Q: The starting design is a nanobody against the regulatory protein RecX from Piscirickettsiaceae.

Target: MESEQDKRQELAQQLESRAVYLLSMREHGRKELTNKLIQKIAGVEDYPGLVDFVLDKCVENNWLSDERYIETYVRQAMEKGQGPYKIRQTLRQRTHRDDLIDAYLAMDDSDWADLAKDALLKKYGEPVHSLERKEQARRMRFLQSRGFSQSQIWKAFN

Starting design: DVQLVESGGGLVQAGGSLRLSCAASGFTFSDAYMLWGRQAPGKGREWVSGIIPDGSATAYASSVKGRFTISRDNAKNTLYLQMNNLKPEDTALYYCAKREDADGDGNAYWGQGTQVTVSS

Folding the sequences together gives this model.
Amino acid sequence: MESEQDKRQELAQQLESRAVYLLSMREHGRKELTNKLIQKIAGVEDYPGLVDFVLDKCVENNWLSDERYIETYVRQAMEKGQGPYKIRQTLRQRTHRDDLIDAYLAMDDSDWADLAKDALLKKYGEPVHSLERKEQARRMRFLQSRGFSQSQIWKAFN
Amino acid sequence: DVQLVESGGGLVQAGGSLRLSCAASGFTFSDAYMLWGRQAPGKGREWVSGIIPDGSATAYASSVKGRFTISRDNAKNTLYLQMNNLKPEDTALYYCAKREDADGDGNAYWGQGTQVTVSS
């Protein structure tokens, strides 16, 4: 009884110390932070709900926010020329808030196409005009690998 | 361009105190995750303390917890490290740093450092 509660409390303190350390370094998604804590600190599987208890306190203190994380990640990924499919793929591994992921990626296809044009400029130079069909297809495959949809790619060339 | 300029280092007797400052420019300081690191002669760089953008959460290396306090003044774009009860093993070049992105293990931009020397 006392030994079990002492073990739980000690583990909670280790979890909190590690969580605060990680959160002092950058924003995190809740799913991402949970996985880092479980990987780093042995024995957490013996105490269901303990990680969530610690992270709920981080949320209450405004140290952890999936919405801030999603906003920041989307903005930085867009600056790096990533499209919405790649951004969503990464974010689904780091947060459970698919509703917020969808909300922050819900920009017009024309806005995404402008980002695709910027990615082409960075990769290939000068704006795409009067390209041979083979080269245009190659550049479209590049944009698809960056996570842009077919509609967005079409708009980037038209 | 990012600029981080540390100051406030010097020679101090064991048990004494120093306050380090880091003047930041070239980025939106109030959005940035900031940290202090140090490097003793012949050793690798050691993380000392970190602070989130609004200053509401801080973390410390176990060797300095209870003795050092990180803080920030977002209106002045300045990061601070209050160092109390200094020990000879705290002797190091102290660096201010800014995190580069949201991916956790990404690079940090480091300042030039300020020397702290603690004599017995």
């Amino acid at each position: 009884m006392e030994s079990e509660q002492d073990k739980r409390q000690e583990l909670a303190q280790q979890l909190e110390s590690r969580a605060v350390y990680l959160l002092s370094m950058r924003e995190h998604g809740r799913k991402e932070l949970t996985n880092k804590l479980i990987q780093k600190i042995a024995g957490v599987e013996d105490y269901p709900g303990l990680v969530d208890f610690v992270l709920d306190k981080c949320v209450e203190n405004n140290w952890l926010s999936d919405e801030r994380y999603i906003e920041t990640y989307v903005r930085q990924a867009m600056e790096k020329g990533q499209g919405p499919y790649k951004i969503r793929q990464t974010l689904r591994q780091r947060t459970h808030r698919d509703d917020l992921i969808d909300a922050y990626l819900a920009m017009d296809d024309s806005d995404w196409a402008d980002l695709a044009k910027d990615a082409l400029l960075k990769k290939y130079g000068e704006p795409v005009h009067s390209l041979e069909r083979k080269e245009q297809a190659r550049r479209m495959r590049f944009l698809q690998s960056r996570g842009f949809s077919q509609s967005q790619i079409w708009k980037a060339f038209n | 361009d990012v600029q981080l300029v540390e100051s406030g280092g010097g020679l101090v007797q064991a048990g004494g105190s120093l306050r380090l400052s880091c003047a930041a420019s070239g980025f939106t300081f109030s959005d940035a995750y900031m940290l202090w690191g140090r490097q003793a002669p012949g050793k690798g760089r050691e993380w000392v303390s970190g602070i989130i953008p609004d200053g509401s959460a801080t973390a410390y290396a176990s060797s300095v917890k209870g003795r050092f306090t990180i803080s920030r003044d977002n209106a002045k774009n300045t990061l601070y490290l209050q160092m109390n009860n200094l020990k000879p093993e705290d002797t190091a070049l102290y660096y201010c740093a800014k995190r580069e992105d949201a991916d956790g293990d990404g690079n940090a931009y480091w300042g030039q450092g300020t020397q702290v020397t603690v004599s017995s």

With each chain numbered sequentially, not by an antibody scheme, how does the binder sit?

A: Every structure and binding effect here is a computer prediction, not a measurement. The binder's Tyr33, in CDR1, lies against target residues Ser24 through Glu27 and hydrogen-bonds to Glu27. Its Leu35, Trp47 and Arg99 gather around the target's Met25, while CDR2 covers the target's Val20, Tyr21, Ser24 and Trp63. In CDR3, Asp103 forms salt bridges with the target's Lys80 and Arg94.

Q: Taking that as the parent sequence, what about glutamine in place of Ile51 and methionine in place of Ser56? In CDR2, Ile51 grazes the target's Ser24, and Ser56 its Asn61 and Trp63.

A: The predicted effect is negative. The mutant has no reliable placement, and such faint original contacts do not explain why.

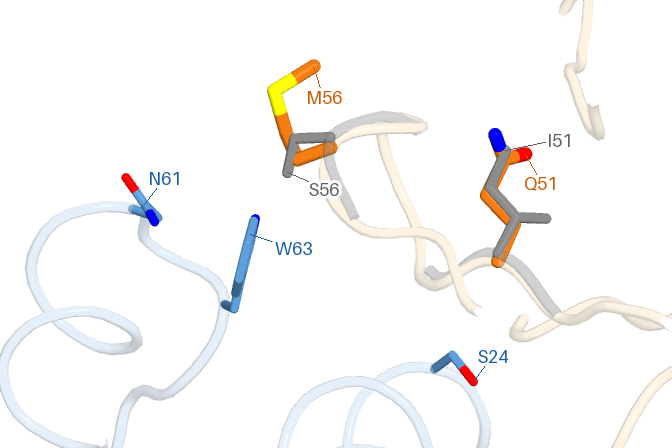
Glutamine in place of Ile51 and methionine in place of Ser56, overlaid on the parent pose, with old side chains gray, new ones orange and the target's Ser24, Asn61 and Trp63 blue. Dashes in these pictures mark polar contacts in a single prediction; the text follows the consensus of the predictions, so the two can differ.

Q: And glutamine in place of Gly50, with glutamate in place of Ala102? Gly50 skims the target's Ser24, and the Ala102 backbone hydrogen-bonds to its Arg26 and Gln76.

A: These substitutions are expected to hurt. No clear pose emerges, though glutamine may need room that glycine does not.

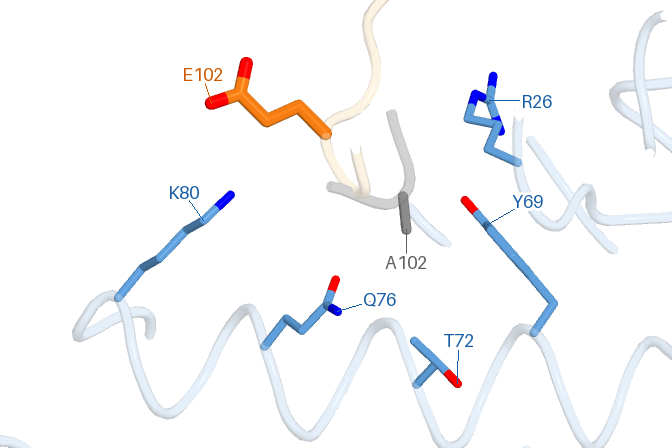
Glutamate in place of Ala102, near the target's Arg26, Thr72 and Gln76.

Q: What about valine in place of Ser56 and arginine in place of Asp101? Both original contacts are light, with Asp101 brushing the target's Arg26, Gln76 and Lys80.

A: This mutant is less likely to bind, by the model. Its position is uncertain, but arginine plausibly repels that positively charged patch.

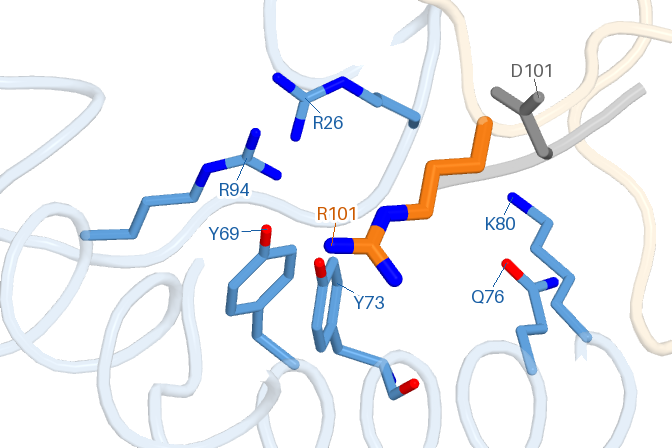
Arginine in place of Asp101, overlaid on the parent pose beside the target's Arg26, Gln76 and Lys80.

Q: Suppose leucine in place of Asp101 accompanies glutamate in place of Tyr33, the ring covering target residues Ser24 through Glu27?

A: The pair is predicted to be deleterious, with no dependable pose. Glutamate may sacrifice aromatic packing while bringing like charge toward the target's Glu27.

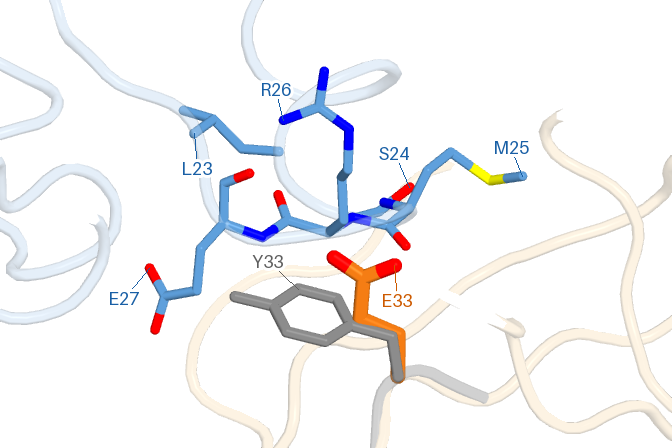
Glutamate in place of Tyr33, overlaid on the parent pose beside target residues Leu23 through Glu27.

Q: How about tryptophan in place of Tyr33, with glycine in place of both Pro53 and Ser56? Unlike the tyrosine, Pro53 has no steady contact and Ser56 only marginal ones.

A: The mutant is predicted to bind more weakly and cannot be placed with confidence. The larger ring may fit poorly, or the glycines may loosen CDR2.

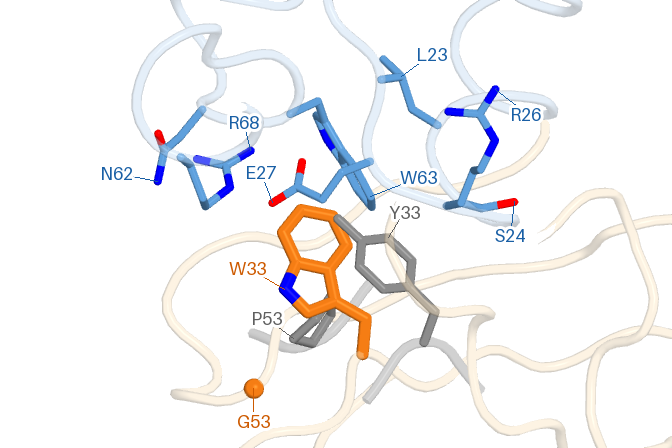
Tryptophan in place of Tyr33 and glycine in place of Pro53, with the target's Ser24, Glu27 and Trp63.

Q: What about valine in place of Ile52, which rests on the target's Ser24, and asparagine in place of the lightly engaged Asp101?

A: They are predicted to be neutral, so the parent sequence stays. The binder shifts, bringing Val52 against the target's Val20 and Trp63. Its Tyr33 loses packing with the target's Met25 and Arg26 but gains a hydrogen bond to the Trp63 backbone, so gains may offset losses.

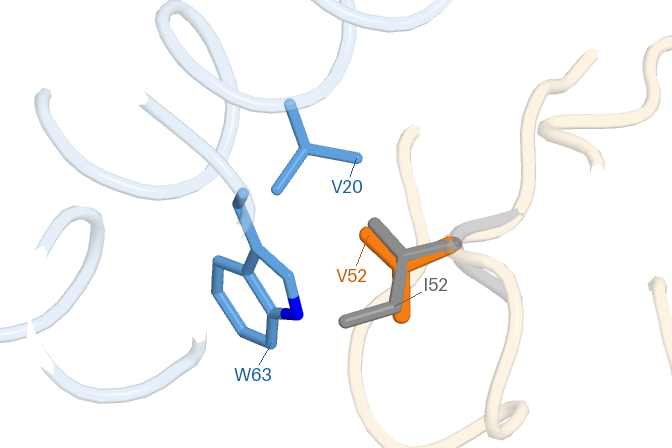
Valine in place of Ile52 by the target's Val20 and Trp63, with the old binder overlaid on the new pose.

Q: And tyrosine in place of Ser56, at the interface edge, with proline in place of Ala102, whose backbone bonds to the target's Arg26 and Gln76?

A: Here the predicted effect is negative, and the pose is unresolved. Proline restricts the backbone and lacks an amide hydrogen, which could disrupt those bonds, though the bulky tyrosine may contribute.

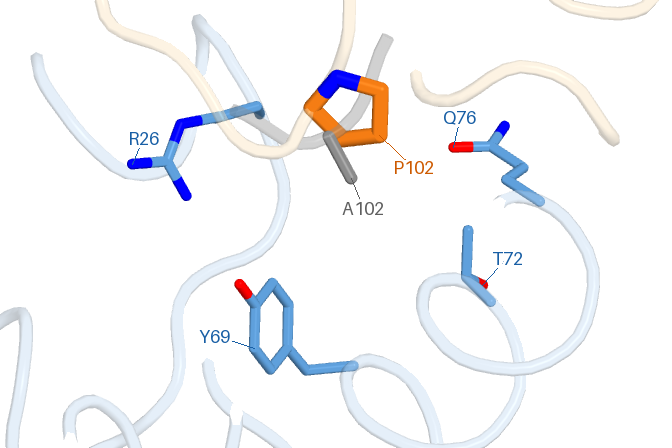
Proline in place of Ala102, near the target's Arg26 and Gln76.

Q: What about isoleucine in place of Ala57 and leucine in place of Asp103? Ala57 meets the target's Trp63, and Asp103 pairs with its Lys80 and Arg94.

A: This mutant is predicted to bind far more tightly and becomes the parent sequence. Ile57 reaches the target's Ser24 as well as Trp63. Leu103 nestles against the target's Tyr73, Gln76, Ala77 and Lys80, with a backbone hydrogen bond to Arg94. The binder's Asp105 gains salt bridges to the target's Arg26 and Lys36. These and the added nonpolar packing probably outweigh the lost charge pairs.

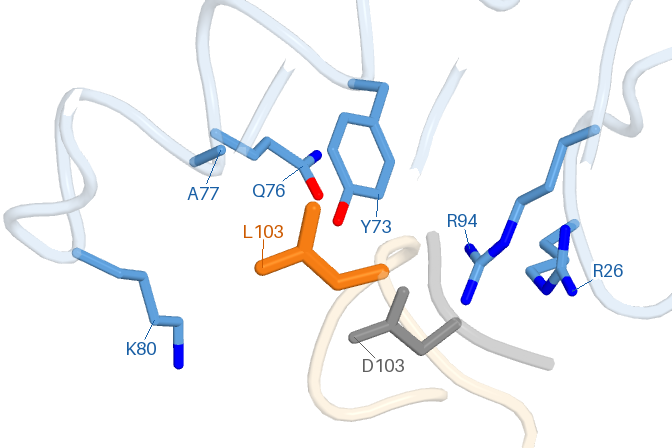
Leucine in place of Asp103, among the target's Tyr73, Gln76, Ala77, Lys80 and Arg94.

Q: From there, what about threonine in place of Ser56 and glutamate in place of Gly104? The originals just reach the target's Trp63 and Arg26, respectively.

A: The predicted effect is strongly positive, and both are carried forward. Thr56 remains peripheral, while Glu104 forms a salt bridge with the target's Arg94. The binder's Arg99 and Ala102 gain hydrogen bonds to the target backbone at Met25 and Glu27, suggesting a better seated CDR3.

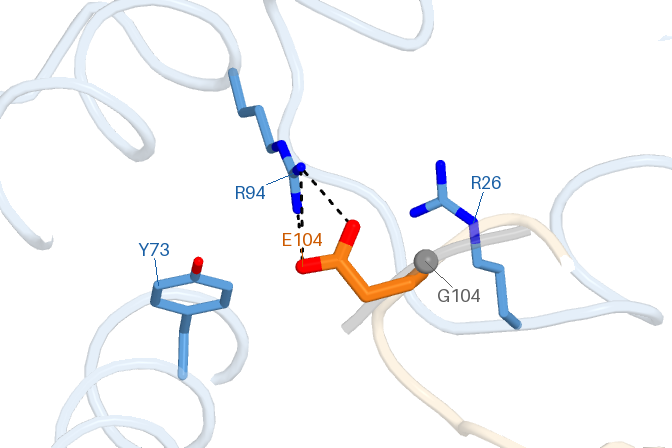
Glutamate in place of Gly104, with the target's Arg26, Tyr73 and Arg94.

Q: Consider glutamine in place of Arg99, leucine in place of Ala102 and aspartate in place of Leu103. The first two positions make those backbone bonds, and Leu103 lies along the target's Tyr69, Thr72, Tyr73 and Gln76. What happens?

A: Together they are expected to hurt greatly. Leu102 takes over some helix packing, but Gln99 hardly reaches the target's Met25, and Asp103 pairs with the target's Arg94 as Glu104 loses it. The new contacts apparently cannot replace the old.

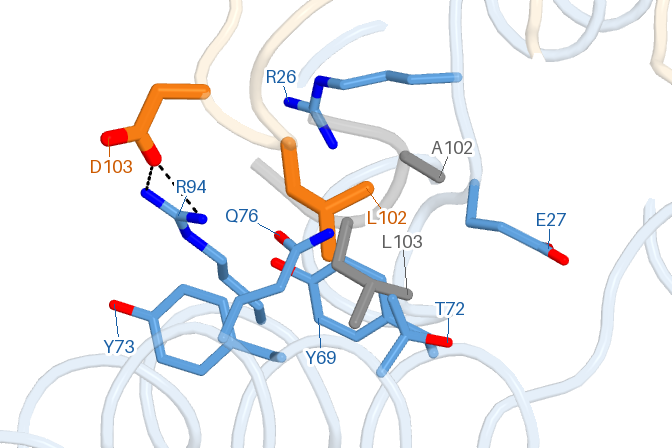
Aspartate in place of Leu103 and leucine in place of Ala102 near the target's Tyr73, Gln76 and Arg94, with the old binder overlaid on the new pose.

Q: What about aspartate in place of Ala102 and glycine in place of Glu104, where the parent sequence holds the target's Glu27 backbone and Arg94?

A: Binding is predicted to be weaker. Asp102 hydrogen-bonds to the target's Gln76, and the Gly104 backbone to its Arg26. Losing the salt bridge, along with Leu103's hold on the target's Tyr69, may cost more than these bonds return.

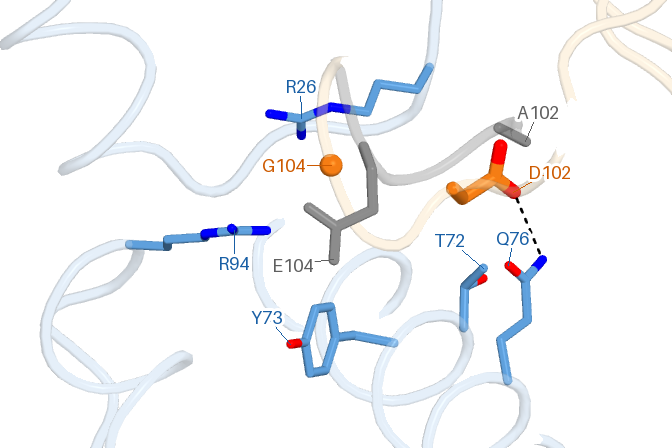
Aspartate in place of Ala102 and glycine in place of Glu104, with the target's Arg26, Gln76 and Arg94.

Q: And isoleucine in place of both Tyr33 and Leu103, which cover the target's Met25 region and Tyr73 helix?

A: That is predicted to be strongly deleterious, leaving no trustworthy pose. Shape probably matters beyond hydrophobicity, though either substitution could be responsible.

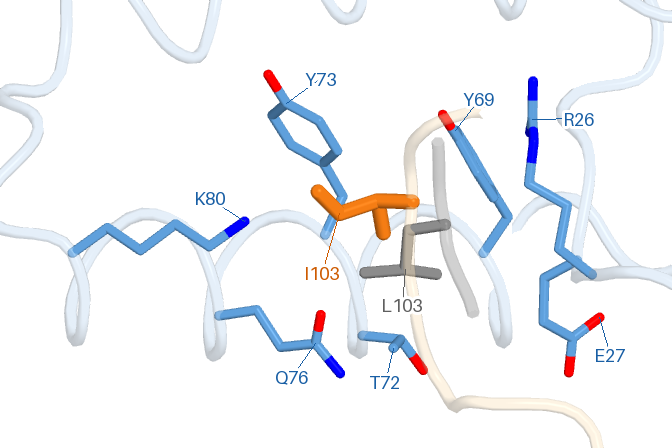
Isoleucine in place of Leu103, near the target's Tyr69, Thr72, Tyr73 and Gln76.

Q: How about aspartate in place of Leu103, on that helix, and glycine in place of Glu104, the partner of the target's Arg94?

A: By the model, this mutant is far less likely to bind. Asp103 touches the target's Tyr73 and pairs with its Lys80, but binder residues Arg99 and Ala102 lose their bonds to the target backbone. A charge pair seems a poor exchange for leucine's broad packing.

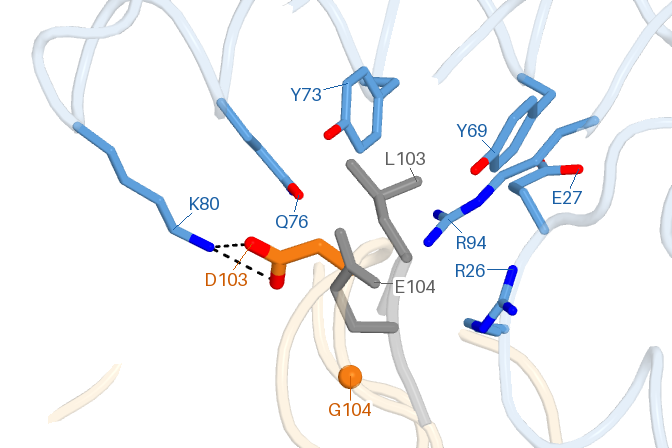
Aspartate in place of Leu103 and glycine in place of Glu104, with the target's Tyr73, Lys80 and Arg94.

Q: What about tryptophan in place of both Ile57 and Asp101? Ile57 sits against the target's Leu23, Ser24 and Trp63, and Asp101 now forms a salt bridge with its Lys80.

A: The predicted effect is strongly negative. No convincing arrangement appears; the large rings may crowd the interface, and tryptophan cannot keep the salt bridge.

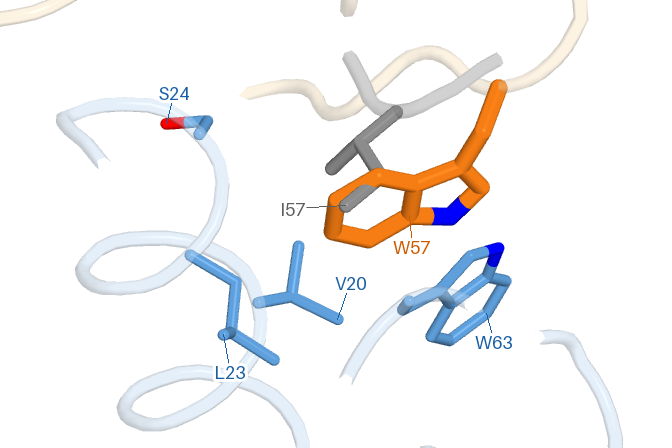
Tryptophan in place of Ile57, by the target's Val20, Leu23, Ser24 and Trp63.

Q: And asparagine in place of Ile52, serine in place of Thr56 and aspartate in place of Ala102? The originals respectively rest on the target's Ser24, graze its Trp63 and bond to its Glu27 backbone.

A: They are expected to help, and this mutant becomes the parent sequence. Asn52 and Ser56 make only light contact, Asp102 keeps the backbone bond, and the binder's Arg99 lies near the like-charged target Arg26. The contacts do not clearly explain the gain.

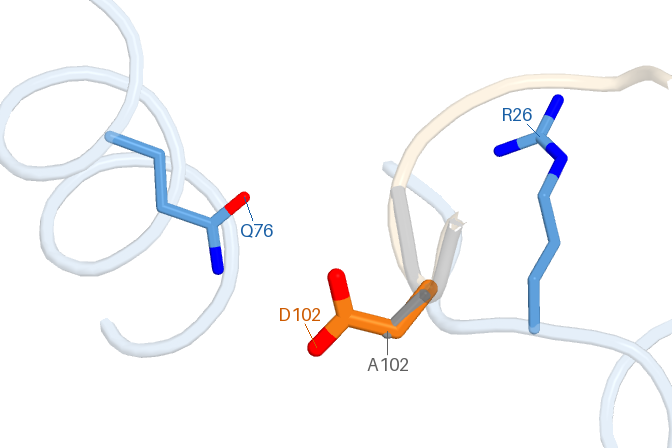
Aspartate in place of Ala102, beside the target's Arg26 and Gln76.

Q: What about serine in place of Gly55, which has no lasting contact, and glycine in place of Glu104, still paired with the target's Arg94?

A: The predicted effect is neutral, and neither is kept. Gly104 bonds through its backbone to the target's Arg26, and the binder's Glu100 gains a salt bridge with the target's Lys80, perhaps compensating for the one lost.

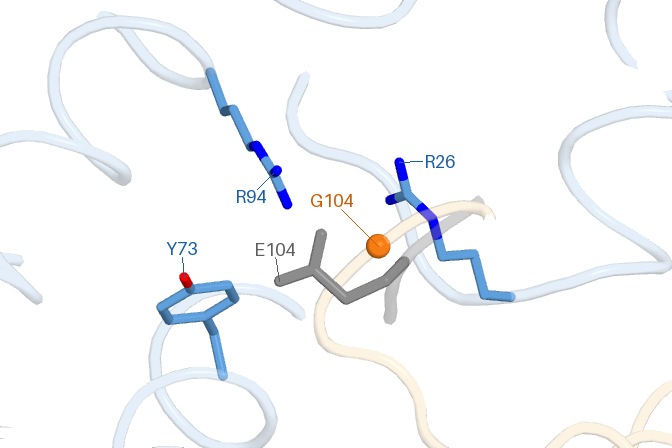
Glycine in place of Glu104, with the target's Arg26, Tyr73 and Arg94.

Q: Which design comes out best overall?

A: The one carrying Asn52, Ile57, Asp102, Leu103 and Glu104. It has a confidently modelled interface and is predicted to bind far more tightly than the start.

Final design: DVQLVESGGGLVQAGGSLRLSCAASGFTFSDAYMLWGRQAPGKGREWVSGINPDGSITAYASSVKGRFTISRDNAKNTLYLQMNNLKPEDTALYYCAKREDDLEDGNAYWGQGTQVTVSS

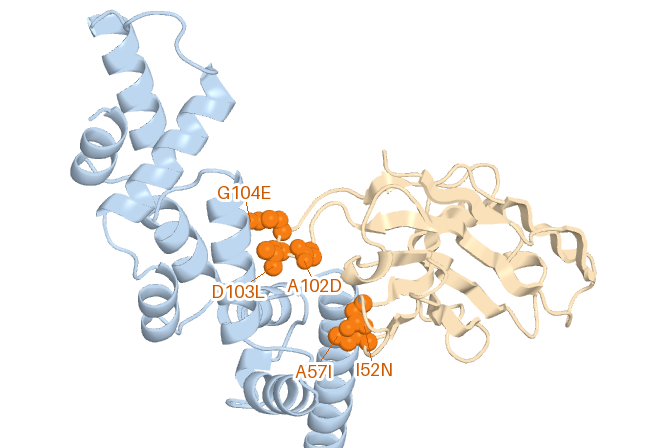
The whole final complex, with the target pale blue, the binder pale orange and side chains that differ from the start as orange spheres.

Q: What does this target want from a binder?

A: The predictions favor tyrosine at binder position 33 over the target's Ser24 through Glu27, isoleucine at 57 against its Trp63, and leucine at 103 along its Tyr69 to Gln76 helix. The binder's Leu35 and Arg99 hold the target's Met25, while its Trp47 and Ala59 cover the target's Tyr21.

They also favor an acidic CDR3, with Asp101 facing the target's Lys80, Glu104 its Arg94, and Asp105 its Arg26 and Lys36, although Glu104 appears dispensable in one setting. They disfavor mutants that replace Tyr33, put aspartate at 103 or proline at 102, or carry tryptophan at 57 and 101. Because the substitutions come in groups, each individual preference remains an inference.